Mutating a nanobody against a Pseudomonadota cation transporter

The target is a cation transporter from Pseudomonadota, or possibly one domain of it: MIAGIDTTRFRVEGMDCASCATKVDTAVRRIEGVEEVSVSVVSGTMTVMHATGTDLGAVAGKVSKLGY

The starting nanobody, numbered sequentially along its chain, is: QVQLVESGGGSVQAGGSLRLSCAASGKTDNVRFLGWFRQAPGKEREGVAALSLRKGNTYYADSVKGRFTVSLDNAKNTVYLQMNSLKPEDTALYYCAALAVYPDPYRGLLLEYYWGQGTQVTVSA

Co-folded model of the target and the binder:
Amino acid sequence: MIAGIDTTRFRVEGMDCASCATKVDTAVRRIEGVEEVSVSVVSGTMTVMHATGTDLGAVAGKVSKLGY
Amino acid sequence: QVQLVESGGGSVQAGGSLRLSCAASGKTDNVRFLGWFRQAPGKEREGVAALSLRKGNTYYADSVKGRFTVSLDNAKNTVYLQMNSLKPEDTALYYCAALAVYPDPYRGLLLEYYWGQGTQVTVSA
């Protein structure tokens, strides 16, 4: 793994459609420290590639504010 | 699919400097990071420095922060590693690496590394 980059997986409940996944992806990509995002409706998860030290609470909070 | 060609390795006294170069070619559409890894004898390969192609952010191992600088020349598709204040513990085989990242609805993120041949850096006390 690249130095200073971590990958974190989040469980995202209530996400049941492609447009839901797109909203989450778009919002999370804008967070400082986030490099890449993959949101899976099938598994109900979001995988985030981010700088070490990124505020993961801010990431989780953004997803919660979208209703997930 | 991505070809990486390194140069610039060599021998230097402690306190010295070297600059490594890595020319990238091929299908780079999904490459999101370019950077450097190293492997000393008897140790695992470790990340040294990387540059995010989408956002331009740079990343460094704690052991090299303040001494090494990664940079990119877009016109030449070439990534550089400027190594200053070299120490004997920096002795290693240095690899250029490209990381392609593929979002995948079923597996999250698929990561694919491409590696150069390696260039030896030797730092004498």

All structures and binding effects here are model predictions, so experiments might show something different.

The binder's F33, in CDR1, rests against I2, I5, E35 and M49 of the target. Is the F33L variant predicted to be a stronger or weaker binder than the starting design? Weaker. The variant cannot be placed reliably on the target, so its contacts are unknown. Leucine is still hydrophobic, but it probably fills this space less well than the broad phenyl ring. The starting design remains the current lead.

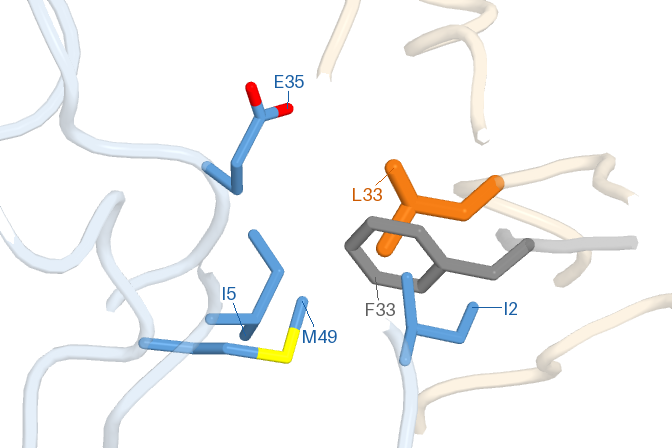
F33L, with the old side chain in gray, the new one in orange and target residues I2, I5, E35 and M49 in blue. In every panel, a dashed line is a polar contact in that particular model; the text counts only contacts that most of the models share.

In the binder, R32 forms a salt bridge with target E36, S52 hydrogen-bonds to target E35, and L109 lies against target S38 and T47. What is the expected affinity change for R32Y/S52V/L109Y? A large decrease. No dependable binding mode emerges. Tyrosine lacks arginine's charge and valine lacks serine's hydroxyl, so both target glutamates plausibly lose a partner, though the effects of the three mutations cannot be separated.

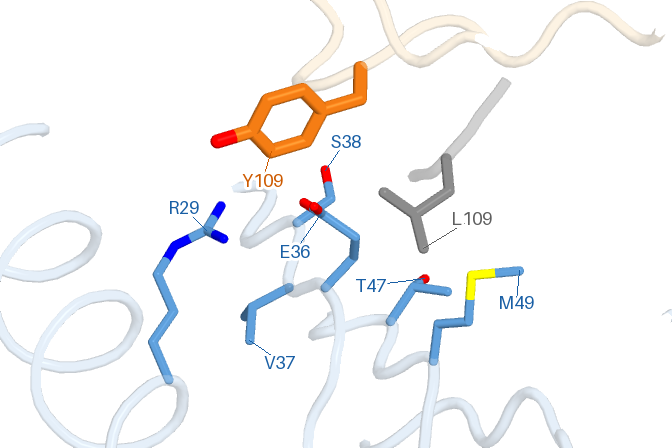
L109Y, with the variant overlaid on the earlier design's pose, near target E36, V37, S38, T47 and M49.

Imagine a binder that differs from the current lead only by Y106R, which replaces a CDR3 ring that leans on target V42. How would its predicted affinity compare? It would be roughly unchanged. The arginine finds no lasting partner on the target, which suggests that the ring's contact with V42 contributes little. The mutation is not kept.

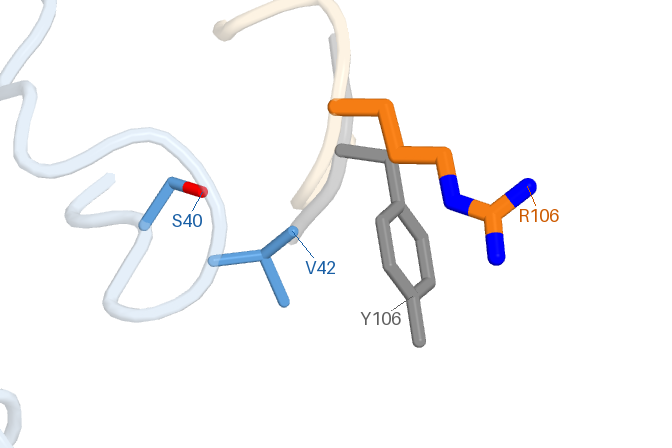
Y106R beside target S40 and V42.

The binder's A50 touches target I2, its S52 bonds to target E35, and its Y106 meets target V42. Which tag fits the predicted binding of A50R/S52G/Y106F against the current lead: better, worse or tie? Worse, by a wide margin. The modelled complex is too uncertain to read. A long, charged arginine may fit poorly beside the hydrophobic I2, and glycine has no hydroxyl to offer E35, but neither mutation is tested alone.

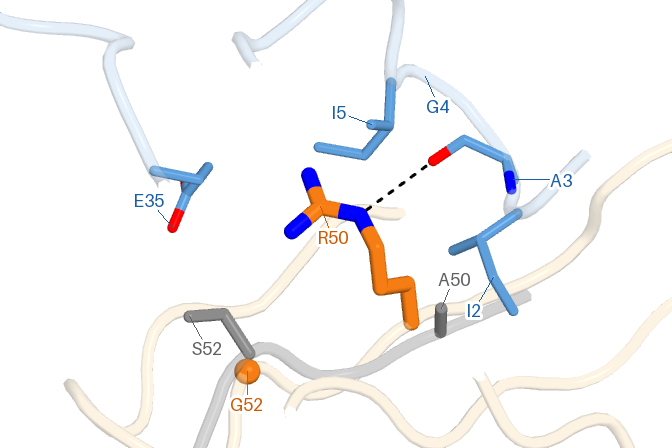
A50R and S52G, with target I2, A3, G4, I5 and E35.

R107, in the binder's CDR3, has no consistent contact with the target. Is the charge-reversing R107E variant predicted to bind better than the current lead, worse or the same? The same. A backbone hydrogen bond to target R9 appears without evident benefit. The charge at this position seems to matter little, and the starting design stays in place.

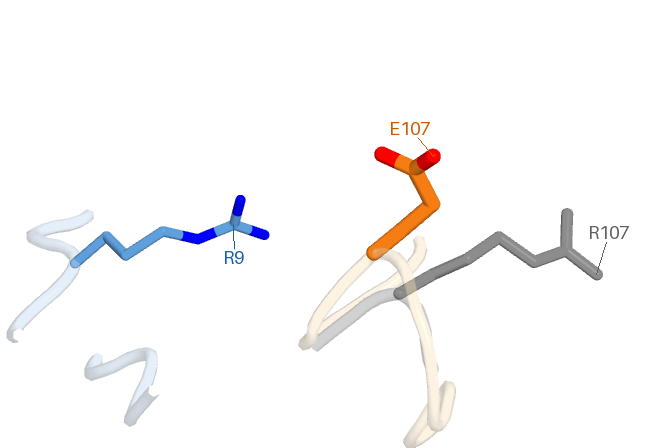
R107E near target R9.

The binder's L109 sets a hydrophobic CDR3 side chain against target S38 and T47. Is L109N predicted to be a stronger or weaker binder than the current lead? Much stronger. The asparagine hydrogen-bonds to the backbone of target V37, stays against S38 and adds a backbone hydrogen bond to that serine. An amide probably suits this spot because it can satisfy exposed polar groups along the target's strand, which leucine's side chain cannot.

Nearby, binder P105 gains a backbone-to-backbone bond with target V41, while binder Y106 takes over its bond to target S40. Binder L99 shifts from target I2 to M49, and binder F33 loses touch with target I5. The L109N variant becomes the current lead.

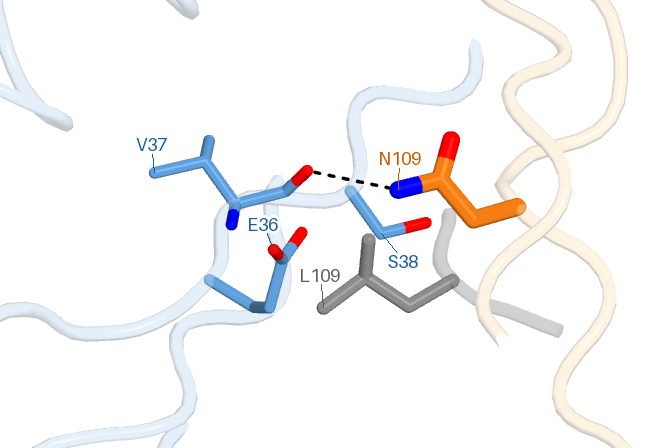
L109N, with the earlier binder overlaid on the new pose, alongside target E36, V37 and S38.

With N109 in place, the binder's R107 just grazes target S40 and V42. What affinity change is expected from R107E now? None to speak of. Glutamate skims the same two residues, neither of them charged, so there is probably little here to favor one charge over the other. The current lead keeps its arginine.

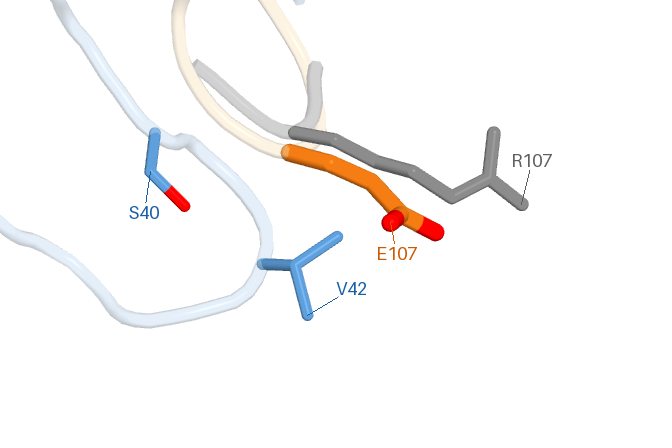
R107E next to target S40 and V42.

Suppose the only change to the current lead is Y113W, at a CDR3 position that lightly brushes target I2. How would the computed affinity compare? It would be comparable. The larger indole ring makes fuller contact with I2, and binder P105 picks up a contact with target A18. These additions bring no clear gain, and the mutation is left behind.

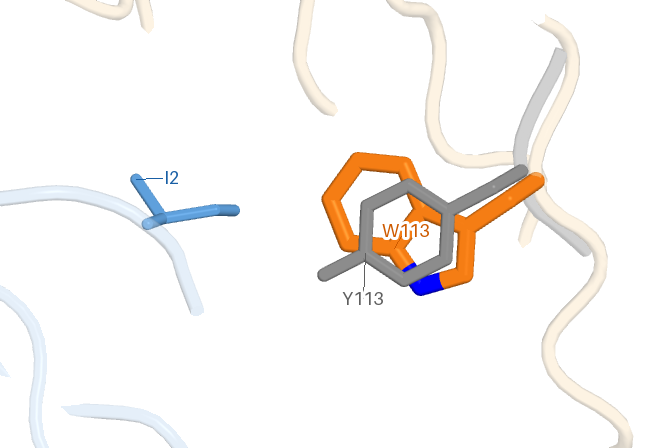
Y113W beside target I2.

The binder's P105 shares a backbone-to-backbone hydrogen bond with target V41. Should the predicted binding of P105T be tagged better, worse or tie? Tie. Threonine makes the same bond, which uses main-chain atoms and apparently does not depend on the rigid proline ring. The current lead is unchanged.

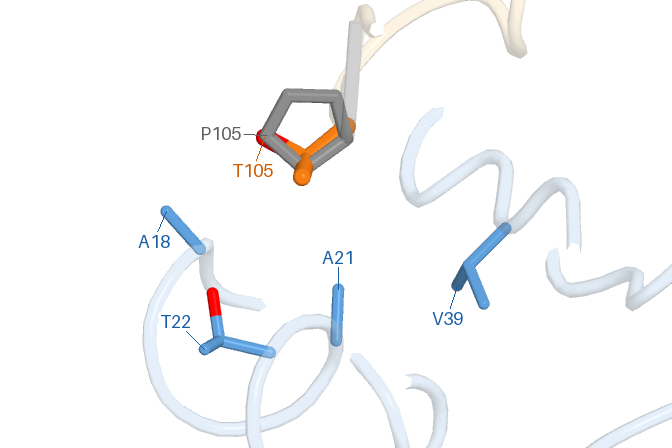
P105T among target A18, A21, T22 and V39.

Binder residues S52 and Y59 both hydrogen-bond to target E35, and the Y59 ring also lies against target G4, I5, E35 and A51. Binder L99 contacts target M49. Is S52L/Y59I/L99Q expected to bind better than the current lead, worse or the same? Far worse. The variant has no trustworthy placement on the target. Removing two hydroxyl partners of E35 along with an aromatic ring is a likely cause, although the polar glutamine at 99 may share the blame.

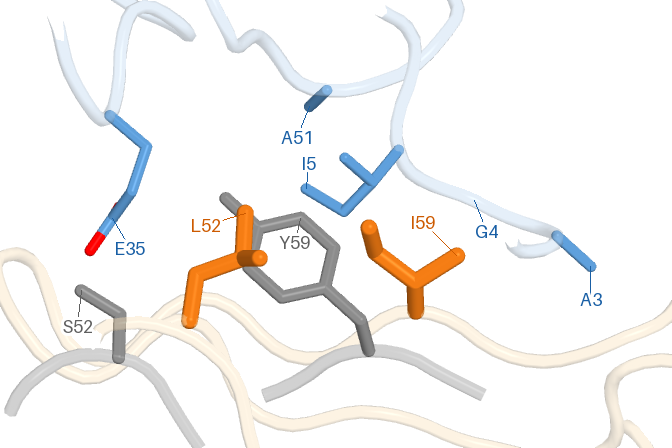
Y59I and S52L, with target A3, G4, I5, E35 and A51.

The binder's K55 donates hydrogen bonds to the backbone of target R29 and V34. Its Y106 rests on target V41 and V42 and bonds through its backbone to those two and S40, while its R107 only skirts S40 and V42. Is K55W/Y106L/R107D modelled as a stronger or weaker binder than the current lead? Weaker. W55 lies against target E35 but makes neither of lysine's bonds. L106 keeps the backbone bonds while losing the packing against V42, D107 stays peripheral, and binder F33 regains target I5. The lost polar contacts at 55 may explain the drop, but this variant does not isolate them.

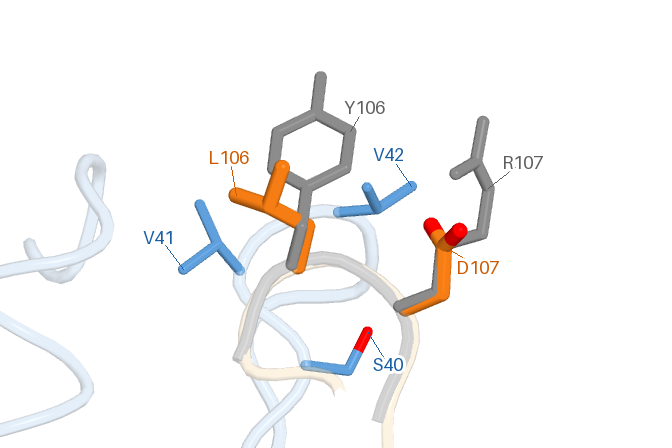
Y106L and R107D beside target S40, V41 and V42.

In the current lead, L99 touches target M49, P105 bonds to the backbone of target V41, and Y106 runs along target S40 to V42. What is the expected affinity change for L99Q/P105F/Y106W? A decrease. Q99 and W106 preserve the earlier contacts, F105 keeps its bond and reaches target A21 and D25, and binder F33 again meets target I5. However, binder R54 loses a salt bridge with target E36. That loss, or a polar amide beside methionine, could be costly, but the contacts give no clear explanation.

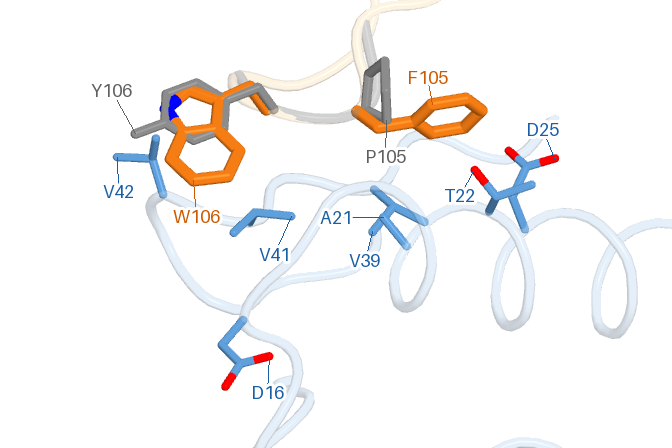
Y106W and P105F, with target residues including A21, D25, V41 and V42.

Picture the current lead with F33Y/Y59E/D104W. Before these mutations, its F33 sits against target I2, E35 and M49, its Y59 covers target G4, I5 and A51 and bonds to E35, and its D104 hardly reaches target V39. How would the variant's predicted affinity compare? It would be far lower. No reliable structure shows the new contacts. Glutamate at 59 would put a negative charge beside E35 and remove a ring, a plausible penalty, though the added hydroxyl at 33 or the bulk at 104 could also hurt.

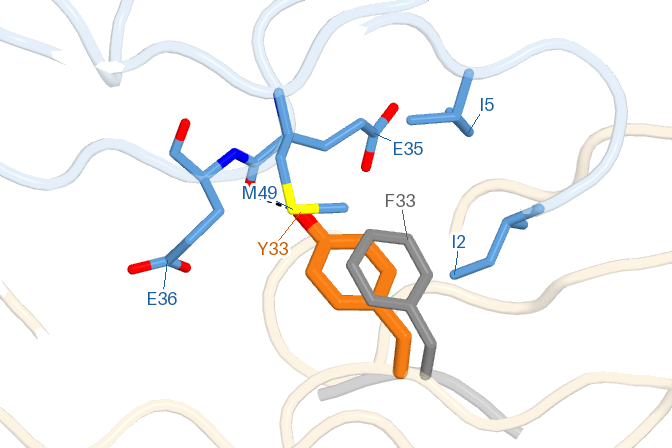
F33Y among target I2, I5, E35, E36 and M49.

K55N shortens and neutralizes the binder's CDR2 lysine, which bonds to the backbone of target R29 and V34. Which tag describes its predicted binding: better, worse or tie? Tie. N55 hydrogen-bonds to target E35 instead, and binder R54 trades its salt bridge with target E36 for a bond to the V34 backbone. The polar network seems able to rearrange at little cost. K55 stays in the current lead.

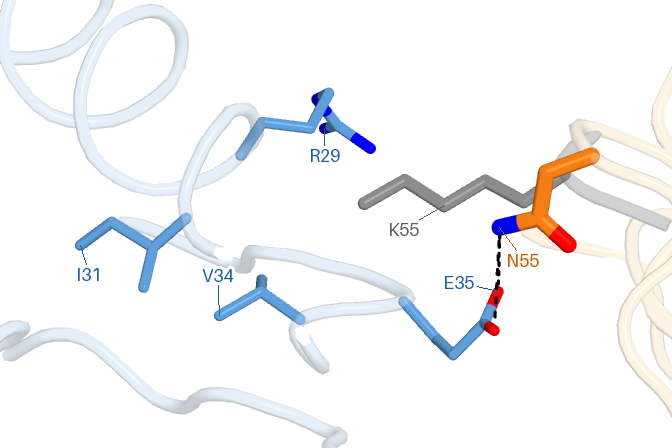
K55N near target R29, I31, V34 and E35.

The binder's V31 makes no regular contact with the target. Its P105 and Y106 hold the target's S40 to V42 stretch through backbone bonds, with the tyrosine also resting on V41 and V42. Is V31T/P105Y/Y106R predicted to bind better than the current lead, worse or the same? Better. Y105 keeps its backbone bond and lays its ring against A21 and D25 on a target helix. R106 retains the backbone bonds and the packing against V42, T31 still has no partner, and binder R54 loses its salt bridge with target E36.

The added helix contact is a plausible source of the gain, but no mutation can be credited alone: phenylalanine at 105 reaches the same residues in the less favorable L99Q/P105F/Y106W variant. All three mutations join L109N in the current lead.

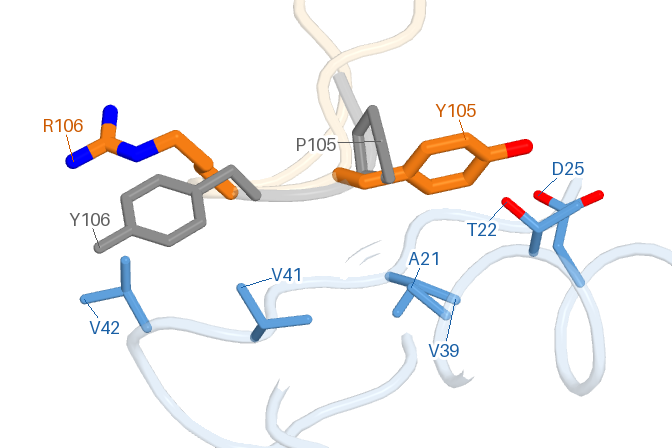
Y106R and P105Y, with target A21, T22, D25, V39, V41 and V42.

The binder's R107, now next to another arginine, still makes only glancing contact with target S40 and V42. Is R107E predicted to be a stronger or weaker binder than this current lead? Neither, as the two are about on par. Glutamate remains just as marginal, again suggesting that this side chain has little role at the interface. It is not adopted.

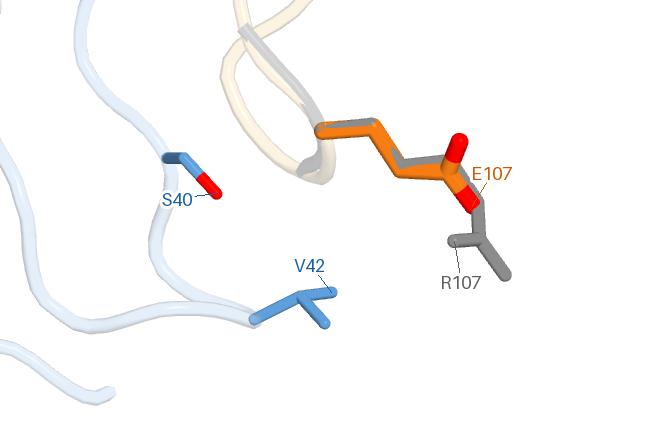
R107E with target S40 and V42 nearby.

The binder's Y113 still only brushes target I2. What affinity change is expected for Y113W in this setting? Essentially none. Tryptophan again settles against I2, while binder F33 gains target I5 and binder L99 loses target M49. Hydrophobic contact appears to be redistributed with no net benefit, so Y113 remains.

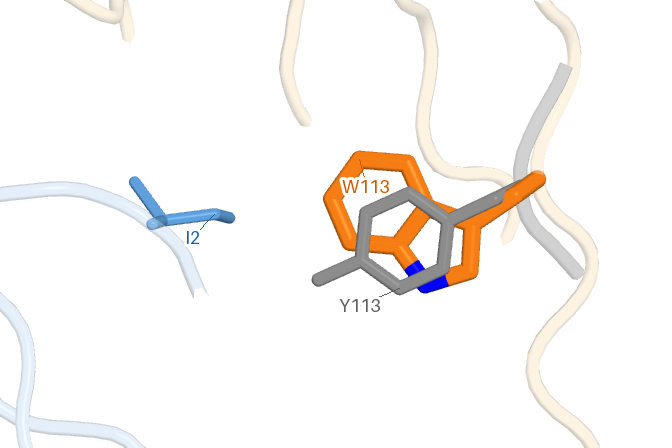
Y113W next to target I2.

Imagine that the only mutation is S52R, replacing the small binder serine that hydrogen-bonds to target E35. How would the modelled affinity compare with the current lead's? It would be about equal. Arginine lies along E35, bonds to its backbone and forms salt bridges with target E35 and E36, but it also approaches the positive target R29.

Elsewhere in the binder, K55 swaps its bond to the R29 backbone for a salt bridge with E35, R54 is no longer close to R29, R32 loses its packing against E36, and F33 gains target I5. The gains and losses probably cancel. The mutation is not kept, but it suggests that position 52 can take a large side chain that still partners E35.

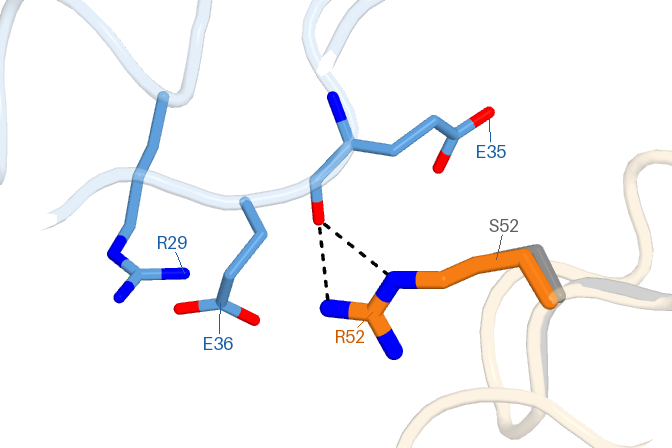
S52R among target R29, E35 and E36.

The binder's D104, in CDR3, makes only faint contact with target V39. Is D104H predicted to bind better than the current lead, worse or the same? Worse. Histidine is equally peripheral, but binder Y105 leaves target D25 and gains target A18 and V41, while binder R54 recovers its salt bridge with target E36. The direct contacts do not explain the decline. Aspartate may help shape the loop that positions Y105, and it is retained.

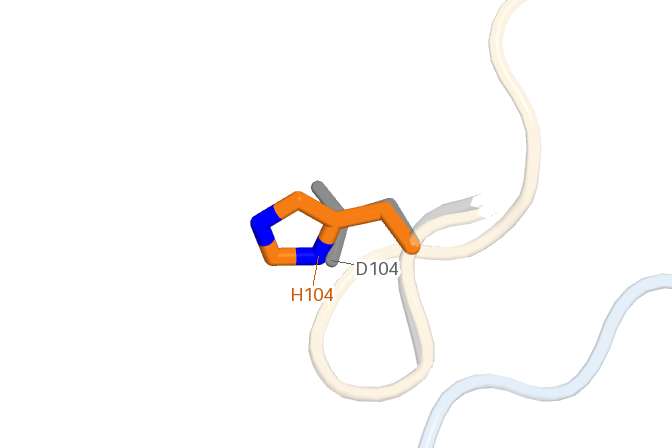
D104H, with no target residue near enough to be drawn.

The best design overall carries V31T/P105Y/Y106R/L109N and is predicted to bind far better than the starting nanobody, with a confidently modelled interface: QVQLVESGGGSVQAGGSLRLSCAASGKTDNTRFLGWFRQAPGKEREGVAALSLRKGNTYYADSVKGRFTVSLDNAKNTVYLQMNSLKPEDTALYYCAALAVYPDYRRGNLLEYYWGQGTQVTVSA

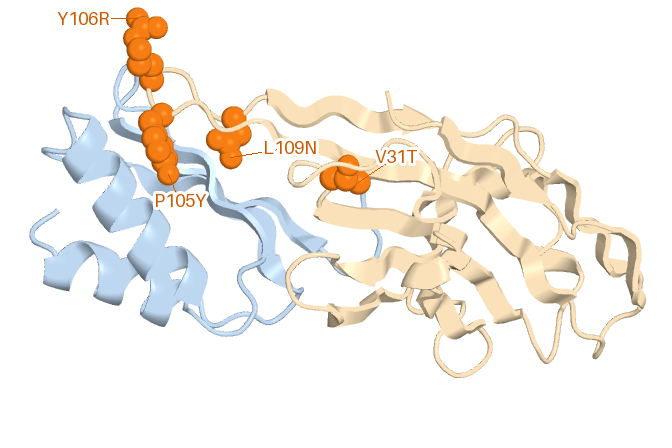
The final complex, with the target in pale blue, the binder in pale orange and the side chains that differ from the start as orange spheres.

The predictions favor a binder whose CDR3 hydrogen-bonds along the target from V37 to V42. The clearest preference is for asparagine over leucine at binder position 109, where a small amide can reach the target's backbone. Binder positions 105 and 106 bond through their main chains and tolerate more than one kind of side chain. Tyrosine at 105 also reaches the target helix at A21 and D25, although the gain is seen only together with T31 and R106.

The target's acidic E35 and E36 appear to call for hydrogen-bond donors and positive charge, supplied by binder S52, N57 and Y59 around E35 and by binder R32 at E36. At binder position 55, lysine and asparagine serve about equally. The target's hydrophobic M1, I2, I5 and M49 are covered by binder F33, F37, Y59 and L99, and at 33 the aromatic ring is favored over leucine.

The predictions argue against stripping E35 of its partners, since every variant with a large expected loss replaces S52 or Y59 with a side chain that cannot donate a hydrogen bond, though always alongside other mutations. They also disfavor histidine in place of binder D104, despite that residue's slight contact. Reversing the charge at binder position 107 or enlarging the ring at 113 offers no clear gain in predicted affinity.